# Mutating a minibinder against an RsbRD N-terminal domain-containing protein

The target was the RsbT co-antagonist protein RsbRD N-terminal domain-containing protein from Chlorobiaceae.

Target sequence: MNREIVQLIREKRQIVLDQWKGYVLSLFPSAMKSATPIAQAIEHGLGDVLDSFETTPEKRTAALSGVIRILAVQSFSPSKSMSVFFALRSILREIGGSGKRQIKQKHWDEFQTSMEQLTLEAFDSYMVHREKIYQLKVDESLRQSFMTRRGTRA

Starting binder: RRAEDFVLEAEHVAENFPNEDKEIGLLYIEQELRIDIAANPGSEDLKRALRIAQTLLEQVREAARRRQ

In silico complex, binder last:
């Protein structure tokens, strides 16, 4: 991740996190309130992703998976879930443009490339979690069918 | 990963999902907890979260049986 953008995140962490959490909560059908238990889990997950930009790719992947797990179980569409990462880019550009710190376009270009890769990782993670959920549904359907057949055989 | 977040997610599923989705949602959280415990077997917090998810799952299953 670009060092200048990481520094912006560090300096403005809570502002970035509040806006990013607000976007994610707005995706729920009735707009989730920030004081709810699930909103707290979302805030923790988004914060972990922000903090992971200074860490190893493995830790970033783990943090990403935590957020994506929450989104996948809500059954948001893939495009709705991926929009979470597009929102981060827009939030950072607005915050970075309003400060005294001028960030040269080359840093935004490097950040854009990093965000594209993060979004591709998020999509792969989303599909892994959706497949787990679908497999559980299949397994449960087969268990119910087997138990019905066993009962009628008696 | 924070064990408390798994608990918050499990409680959200048990309280807010449609009845027909509660069991699968809790089974999914249990599966994810088992994966994380395997990667970090010394975490008592994760093991406690697993027990909570399992308790919620049993409650959801008992409630479903009473509706039949």
């Amino acid at each position: 991740m670009n060092r200048e953008i990481v520094q912006l995140i560090r300096e403005k962490r809570q502002i970035v996190l509040d806006q990013w959490k607000g976007y994610v909560l707005s995706l729920f059908p009735s707009a989730m309130k920030s004081a709810t238990p699930i909103a707290q889990a979302i805030e923790h997950g988004l914060g972990d992703v922000l903090d992971s930009f200074e860490t190893t790719p493995e830790k970033r992947t783990a943090a990403l998976s935590g957020v994506i797990r929450i989104l996948a179980v809500q059954s948001f569409s893939p495009s709705k879930s991926m929009s979470v990462f597009f929102a981060l880019r827009s939030i950072l550009r607005e915050i970075g443009g309003s400060g005294k710190r001028q960030i040269k376009q080359k840093h935004w270009d490097e950040f854009q490339t990093s965000m594209e890769q993060l979004t591709l990782e998020a999509f792969d993670s989303y599909m892994v979690h959706r497949e787990k959920i679908y497999q559980l549904k299949v397994d449960e359907s087969l268990r119910q069918s087997f138990m019905t057949r066993r009962g009628t055989r008696a | 990963r924070r064990a408390e977040d798994f608990v918050l997610e499990a409680e959200h599923v048990a309280e807010n999902f449609p009845n027909e989705d509660k069991e699968i949602g809790l089974l999914y959280i249990e599966q994810e907890l088992r994966i994380d415990i395997a990667a970090n077997p010394g975490s008592e917090d994760l093991k406690r979260a697993l027990r909570i998810a399992q308790t919620l799952l049993e409650q959801v299953r008992e409630a479903a049986r009473r509706r039949q």

All structures and outcomes here were predicted by computation, and none was measured in an experiment.

## Step 1: E23P

The binder's E23, in helix 2, sat close to another negative charge, the target's E140. With proline in its place, the modelled interface improved greatly, and this variant became the running best. P23 rested against E140, and the binder's R61 gained contact with the target's R143. Relief of the repulsion between the glutamates was the likely reason.

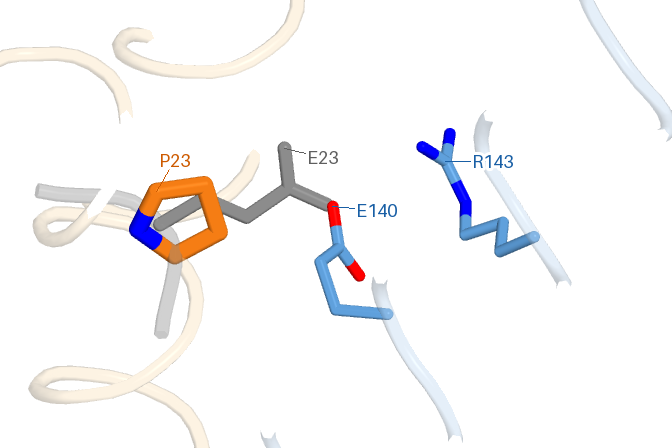
E23P is shown with the old side chain in gray, the new one in orange and the target's E140 and R143 in blue. Throughout, dashed lines are the polar contacts of just the one model drawn; the description keeps to bonds found in a majority of the models.

## Step 2: L8A

In binder helix 1, L8 lay against the target's P37, Q40 and A41. Shortening it to alanine improved the modelled interface, so L8A joined E23P in the running best. A8 touched only P37. The contacts did not explain the gain, though leucine may have fitted this patch awkwardly.

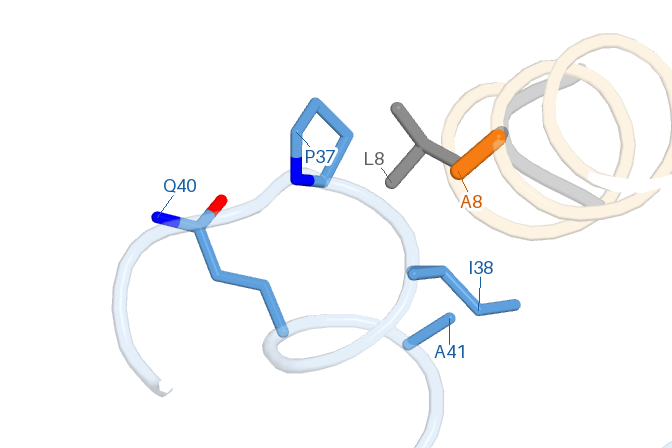
L8A is shown with the target's P37, I38, Q40 and A41.

## Step 3: R1M

In the running best, the binder's N-terminal R1 only grazed the target's H44. Methionine left the modelled interface essentially unchanged and was not kept at this step. M1 settled against the target's G66 and R69, but contacts made by a presumably mobile chain end may count for little.

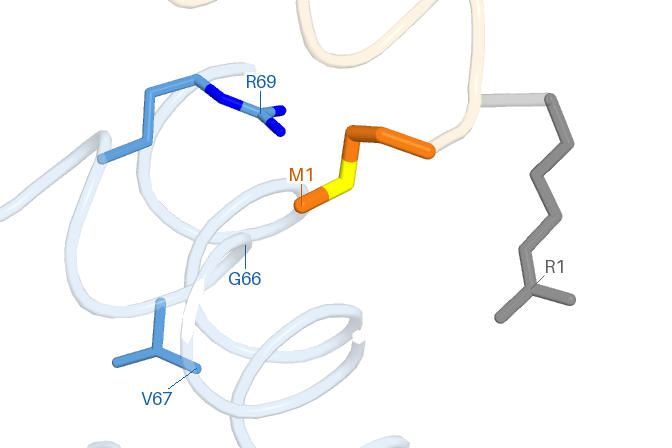
R1M is shown with the target's G66, V67 and R69, the old binder laid onto the new pose.

## Step 4: I24D

From binder helix 2, I24 nestled among the target's L136, K137 and E140. The modelled interface deteriorated sharply with aspartate, and isoleucine stayed. D24 and the binder's D21 both formed salt bridges with K137, but position 24 lost touch with L136 and E140. The new ion pairs probably could not repay the loss of nonpolar contact and the cost of partly burying a charge.

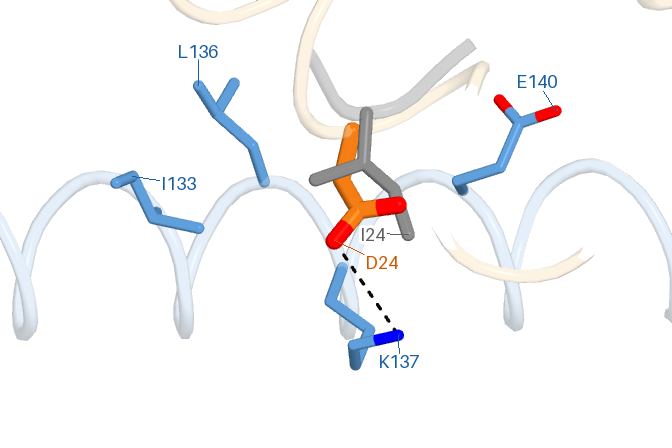
I24D is shown with the target's I133, L136, K137 and E140.

## Step 5: I35K

Farther along binder helix 2, I35 made only marginal contact with the target's K132. Lysine made the modelled interface deteriorate and was dropped. K35 put a positive charge near K132, so repulsion was a plausible cause. The binder's Y28 also lost its hydrogen bond to the backbone of the target's R69.

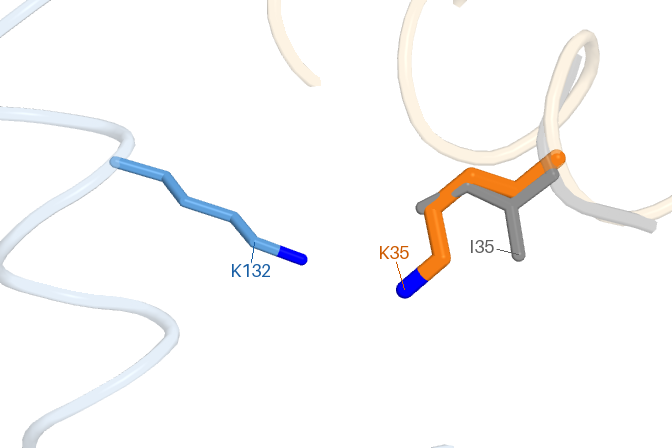
I35K is shown beside the target's K132.

## Step 6: E9Y/E32Y

The binder's E9, in helix 1, touched the target's I38 and I70 and formed a salt bridge with R69. E32, in binder helix 2, leaned on R69 and paired with the target's K132. When both became tyrosine, the modelled interface deteriorated greatly, and neither was kept.

Y9 added contact with the target's V73 and a hydrogen bond to the I70 backbone, while Y32 hydrogen-bonded to the target's H129 and K132. Both salt bridges were gone, however. Lost charge pairing or added bulk may have outweighed the gains, and neither mutation could be blamed alone.

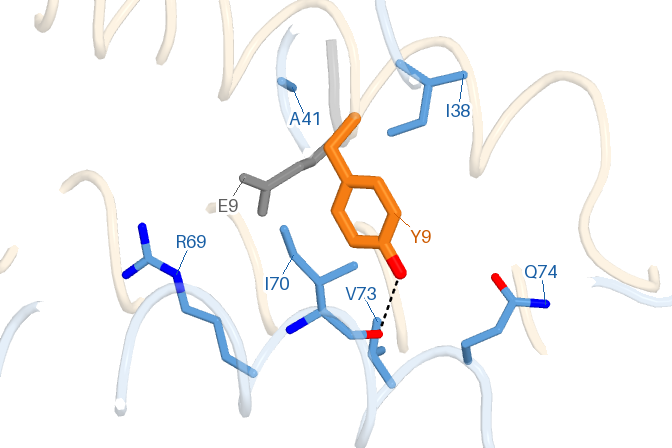
E9Y is shown with the target's I38, A41, R69, I70, V73 and Q74.

## Step 7: H12Q

H12, in binder helix 1, rested on the target's I38. The modelled interface held steady with glutamine, so the running best kept histidine. Q12 preserved that contact and hydrogen-bonded to the target's Q74. Small contact losses at the binder's P23 and I24 may have offset any benefit.

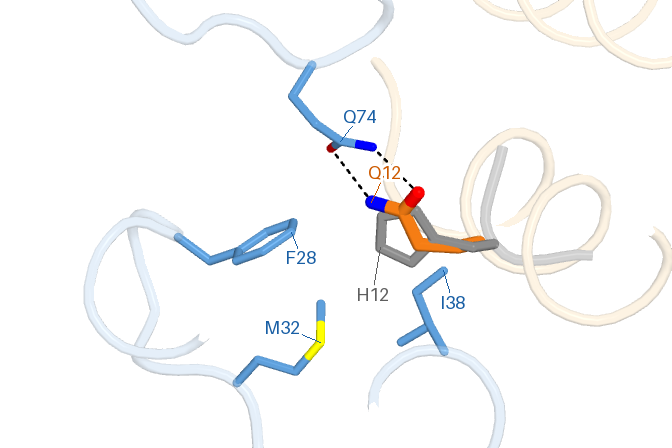
H12Q is shown with the target's F28, M32, I38 and Q74.

## Step 8: R1H/L27W

The binder's R1 brushed the target's H44, and L27, in binder helix 2, met the target's L136. Replacing both made no real difference to the modelled interface, and the pair was set aside. H1 hydrogen-bonded to H44, and W27 spread over the target's L136, D139 and E140, while the binder's Q31 lost contact with L136. A large aromatic ring perhaps gained little from covering acidic residues.

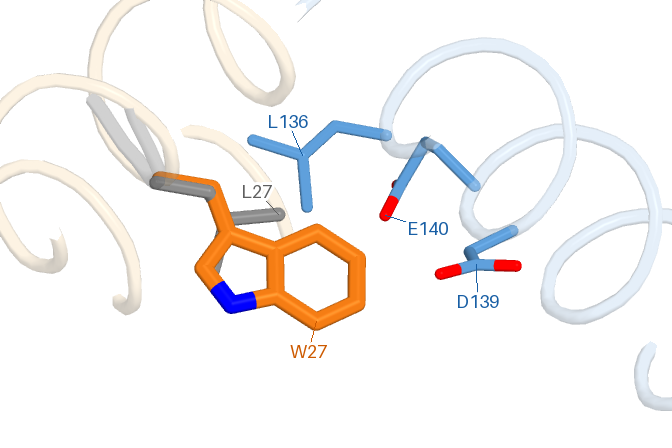
L27W is shown with the target's L136, D139 and E140.

## Step 9: R2F

R2, in the binder's N-terminal loop, scarcely reached the target's D48. With phenylalanine, the modelled interface stayed about the same, and the running best stood. F2 found no lasting partner, which suggested that little depended on this side chain.

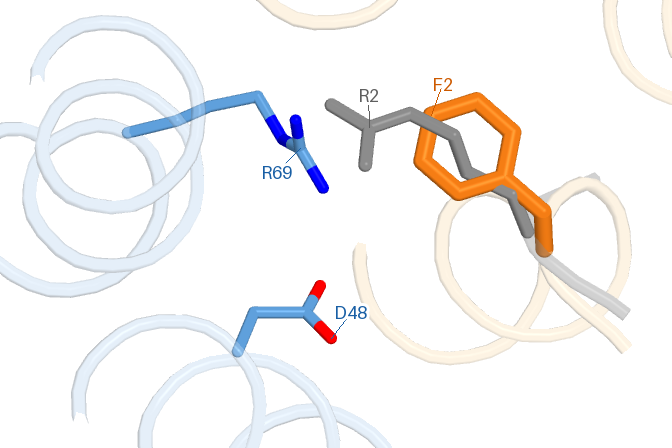
R2F is shown with the target's D48 and R69.

## Step 10: E9A/Y28R

The binder's E9 still touched the target's I38, I70 and R69. Y28, in binder helix 2, lay among the target's R69, V73, H129 and I133, hydrogen-bonding to H129 and the R69 backbone. The double mutation caused a large deterioration of the modelled interface and was discarded.

A9 hardly reached I38. R28 kept a hydrogen bond to H129 but brought positive charge near the target's K132, which lost its salt bridge to the binder's E32. Both the lost contacts at position 9 and the repulsion at 28 could have contributed.

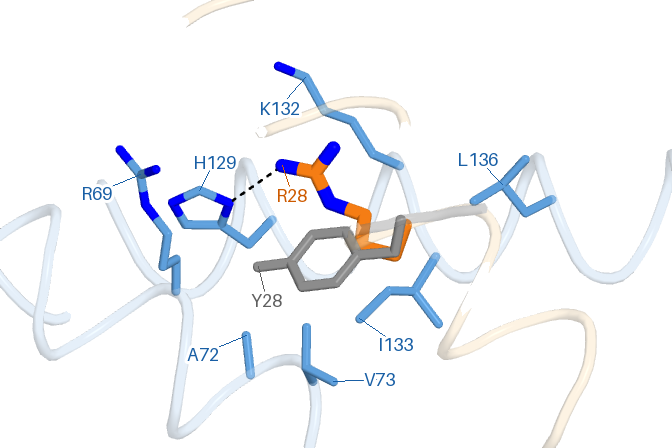
Y28R is shown with the target's R69, V73, H129, K132, I133 and L136.

## Step 11: R1M/E9V

The binder's R1 skimmed the target's H44, while E9 held a charged side chain against the target's nonpolar I38 and I70 and paired with R69. The modelled interface improved with these mutations, and both entered the running best.

M1 met the target's G66 and R69, and V9 kept the contacts with I38 and I70. R69 now formed salt bridges with the binder's E32 and D36, although it lost its contact with the binder's F6 and its backbone hydrogen bond to Y28. Because R1M alone had been neutral, E9V probably drove the gain, alone or in concert with M1. Valine seemed to suit the nonpolar patch while other acids satisfied R69.

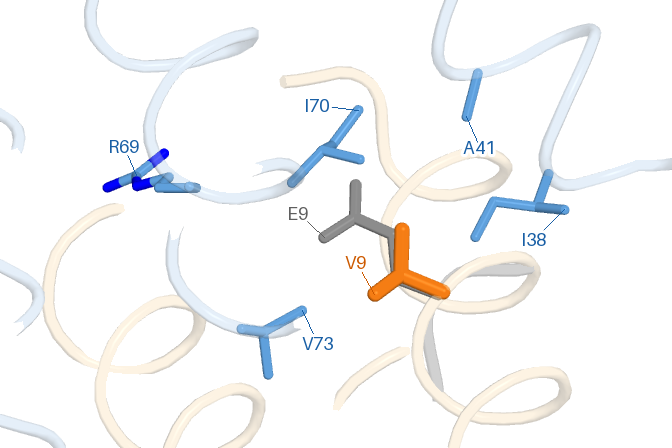
E9V is shown with the target's I38, A41, R69, I70 and V73.

## Step 12: R51E/Q59E

Neither R51 nor Q59, both in binder helix 3, had a persistent contact with the target. Turning them into glutamates left the modelled interface much as it was, and they were not carried forward. The new side chains also made no stable contact, so their charge was probably too distant to matter.

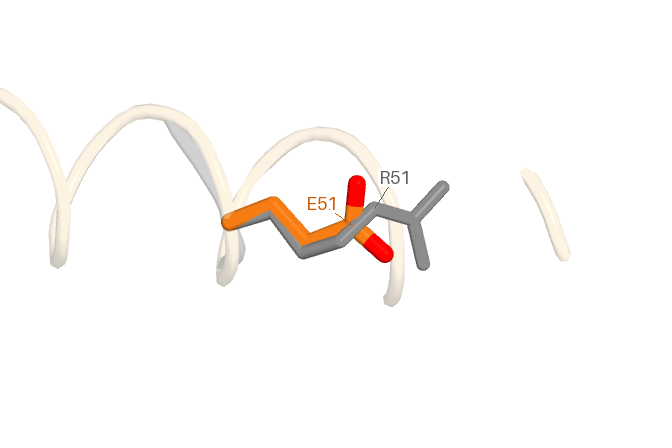
R51E is shown with no target residue close enough to be drawn.

## Step 13: Q68H

The binder's C-terminal Q68 lightly touched the target's Q144. The modelled interface neither improved nor deteriorated appreciably, so glutamine remained. H68 had no regular partner, suggesting that the original contact was dispensable.

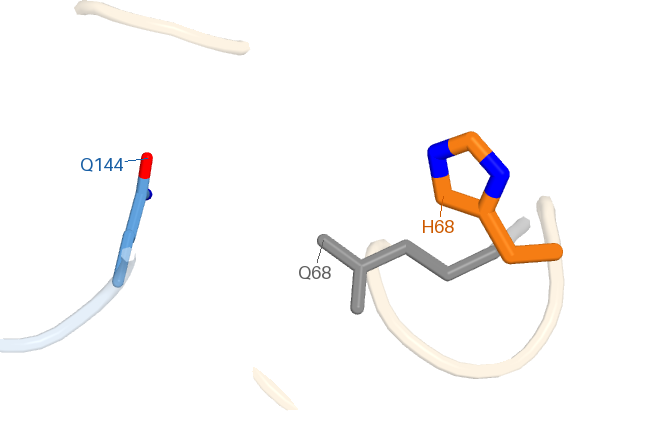
Q68H is shown with the target's Q144.

## Step 14: Y28I/R61L

The binder's Y28 now contacted the target's R69, V73, H129, K132 and I133, with a hydrogen bond to H129. R61, in binder helix 3, formed a salt bridge with the target's E140 and lay against the like-charged R143. The modelled interface deteriorated when both were replaced, and the running best was retained.

I28 touched the target's K132, I133 and L136 but no longer reached R69, V73 or H129, and L61 made no steady contact. Losing the tyrosine's reach, the arginine's salt bridge or both could explain the result.

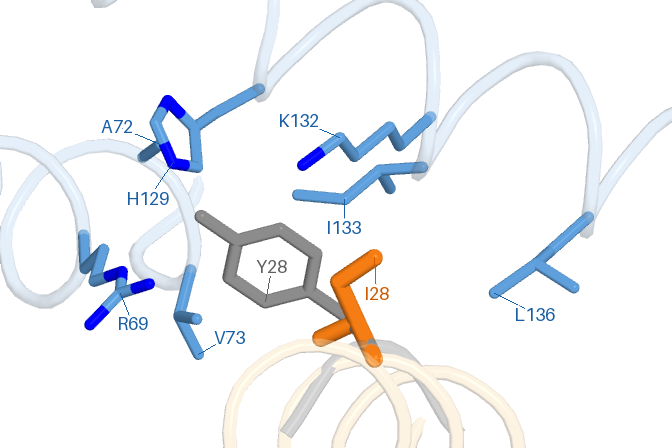
Y28I is shown with the target's R69, V73, H129, K132, I133 and L136.

## Step 15: E4Q

E4, in binder helix 1, made glancing contact with the target's H44. Glutamine had no clear effect on the modelled interface and was not adopted. Q4 touched H44 just as lightly, so the charge here appeared unimportant.

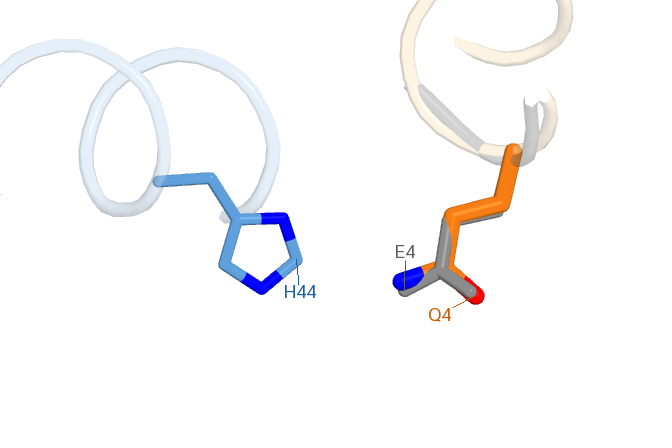
E4Q is shown with the target's H44.

## Step 16: A8R

The binder's A8 touched only the target's P37. With arginine the modelled interface was about level, and alanine stayed. R8 reached the target's P37, Q40 and A41, as leucine had, and added a hydrogen bond to Q40. Small size was therefore not required, and a flexible side chain with a polar tip may suit this spot better than leucine.

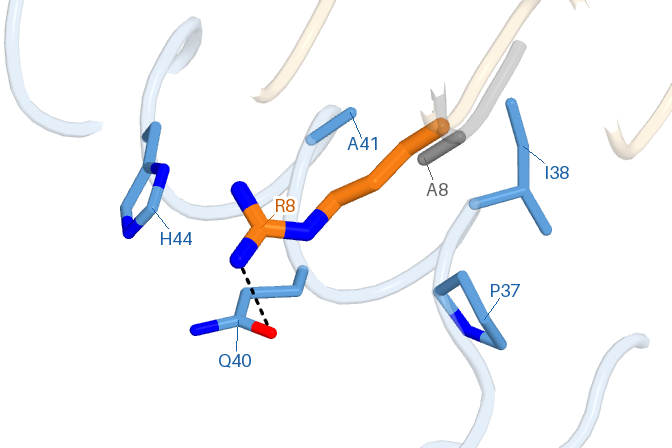
A8R is shown with the target's P37, I38, Q40, A41 and H44.

## Step 17: E4T

The binder's E4 was still just within reach of the target's H44. Threonine left the modelled interface effectively unchanged and was not kept. T4 had no consistent contact, while the binder's M1 gained one with the target's I70. Position 4 again seemed peripheral.

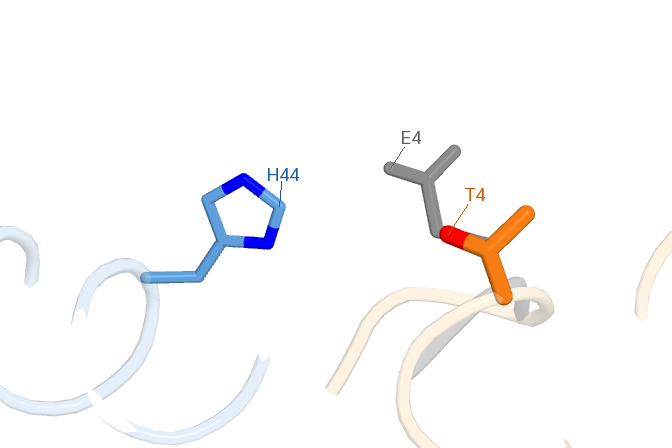
E4T is shown with the target's H44.

## The overall best design

The best design came from step 11 and carried R1M/L8A/E9V/E23P. Its modelled interface was greatly improved over the start and was predicted with confidence.

Final binder: MRAEDFVAVAEHVAENFPNEDKPIGLLYIEQELRIDIAANPGSEDLKRALRIAQTLLEQVREAARRRQ

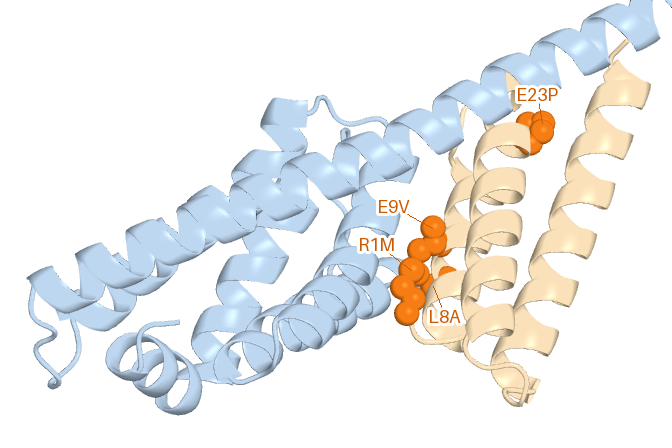
The final complex is shown with the target in pale blue, the binder in pale orange and the side chains that differ from the start as orange spheres.

## What this target wants from a binder

On binder helix 2, the predictions favored proline over glutamate at 23, near the target's E140, and a nonpolar side chain at 24, against K137 and E140. They also supported keeping tyrosine at 28, which reached from the target's V73 to H129, although it was only ever replaced alongside another residue. The same caution applied to the binder's E32, paired with the target's R69 and K132, and to its R61, paired with E140. The binder's D36 also paired with R69 but was never varied.

On helix 1, the predictions favored valine at 9, tested together with M1, against the target's I38 and I70. At 8, alanine fared better than leucine, and arginine did about as well as alanine. Binder positions 1, 2, 4, 12, 27, 51, 59 and 68 tolerated the mutations tried, and extra contacts alone did not guarantee a better predicted interface.

The predictions argued against acids at binder positions 23 and 24, positive charge near the target's K132, and giving up nonpolar contact at 24 for a salt bridge.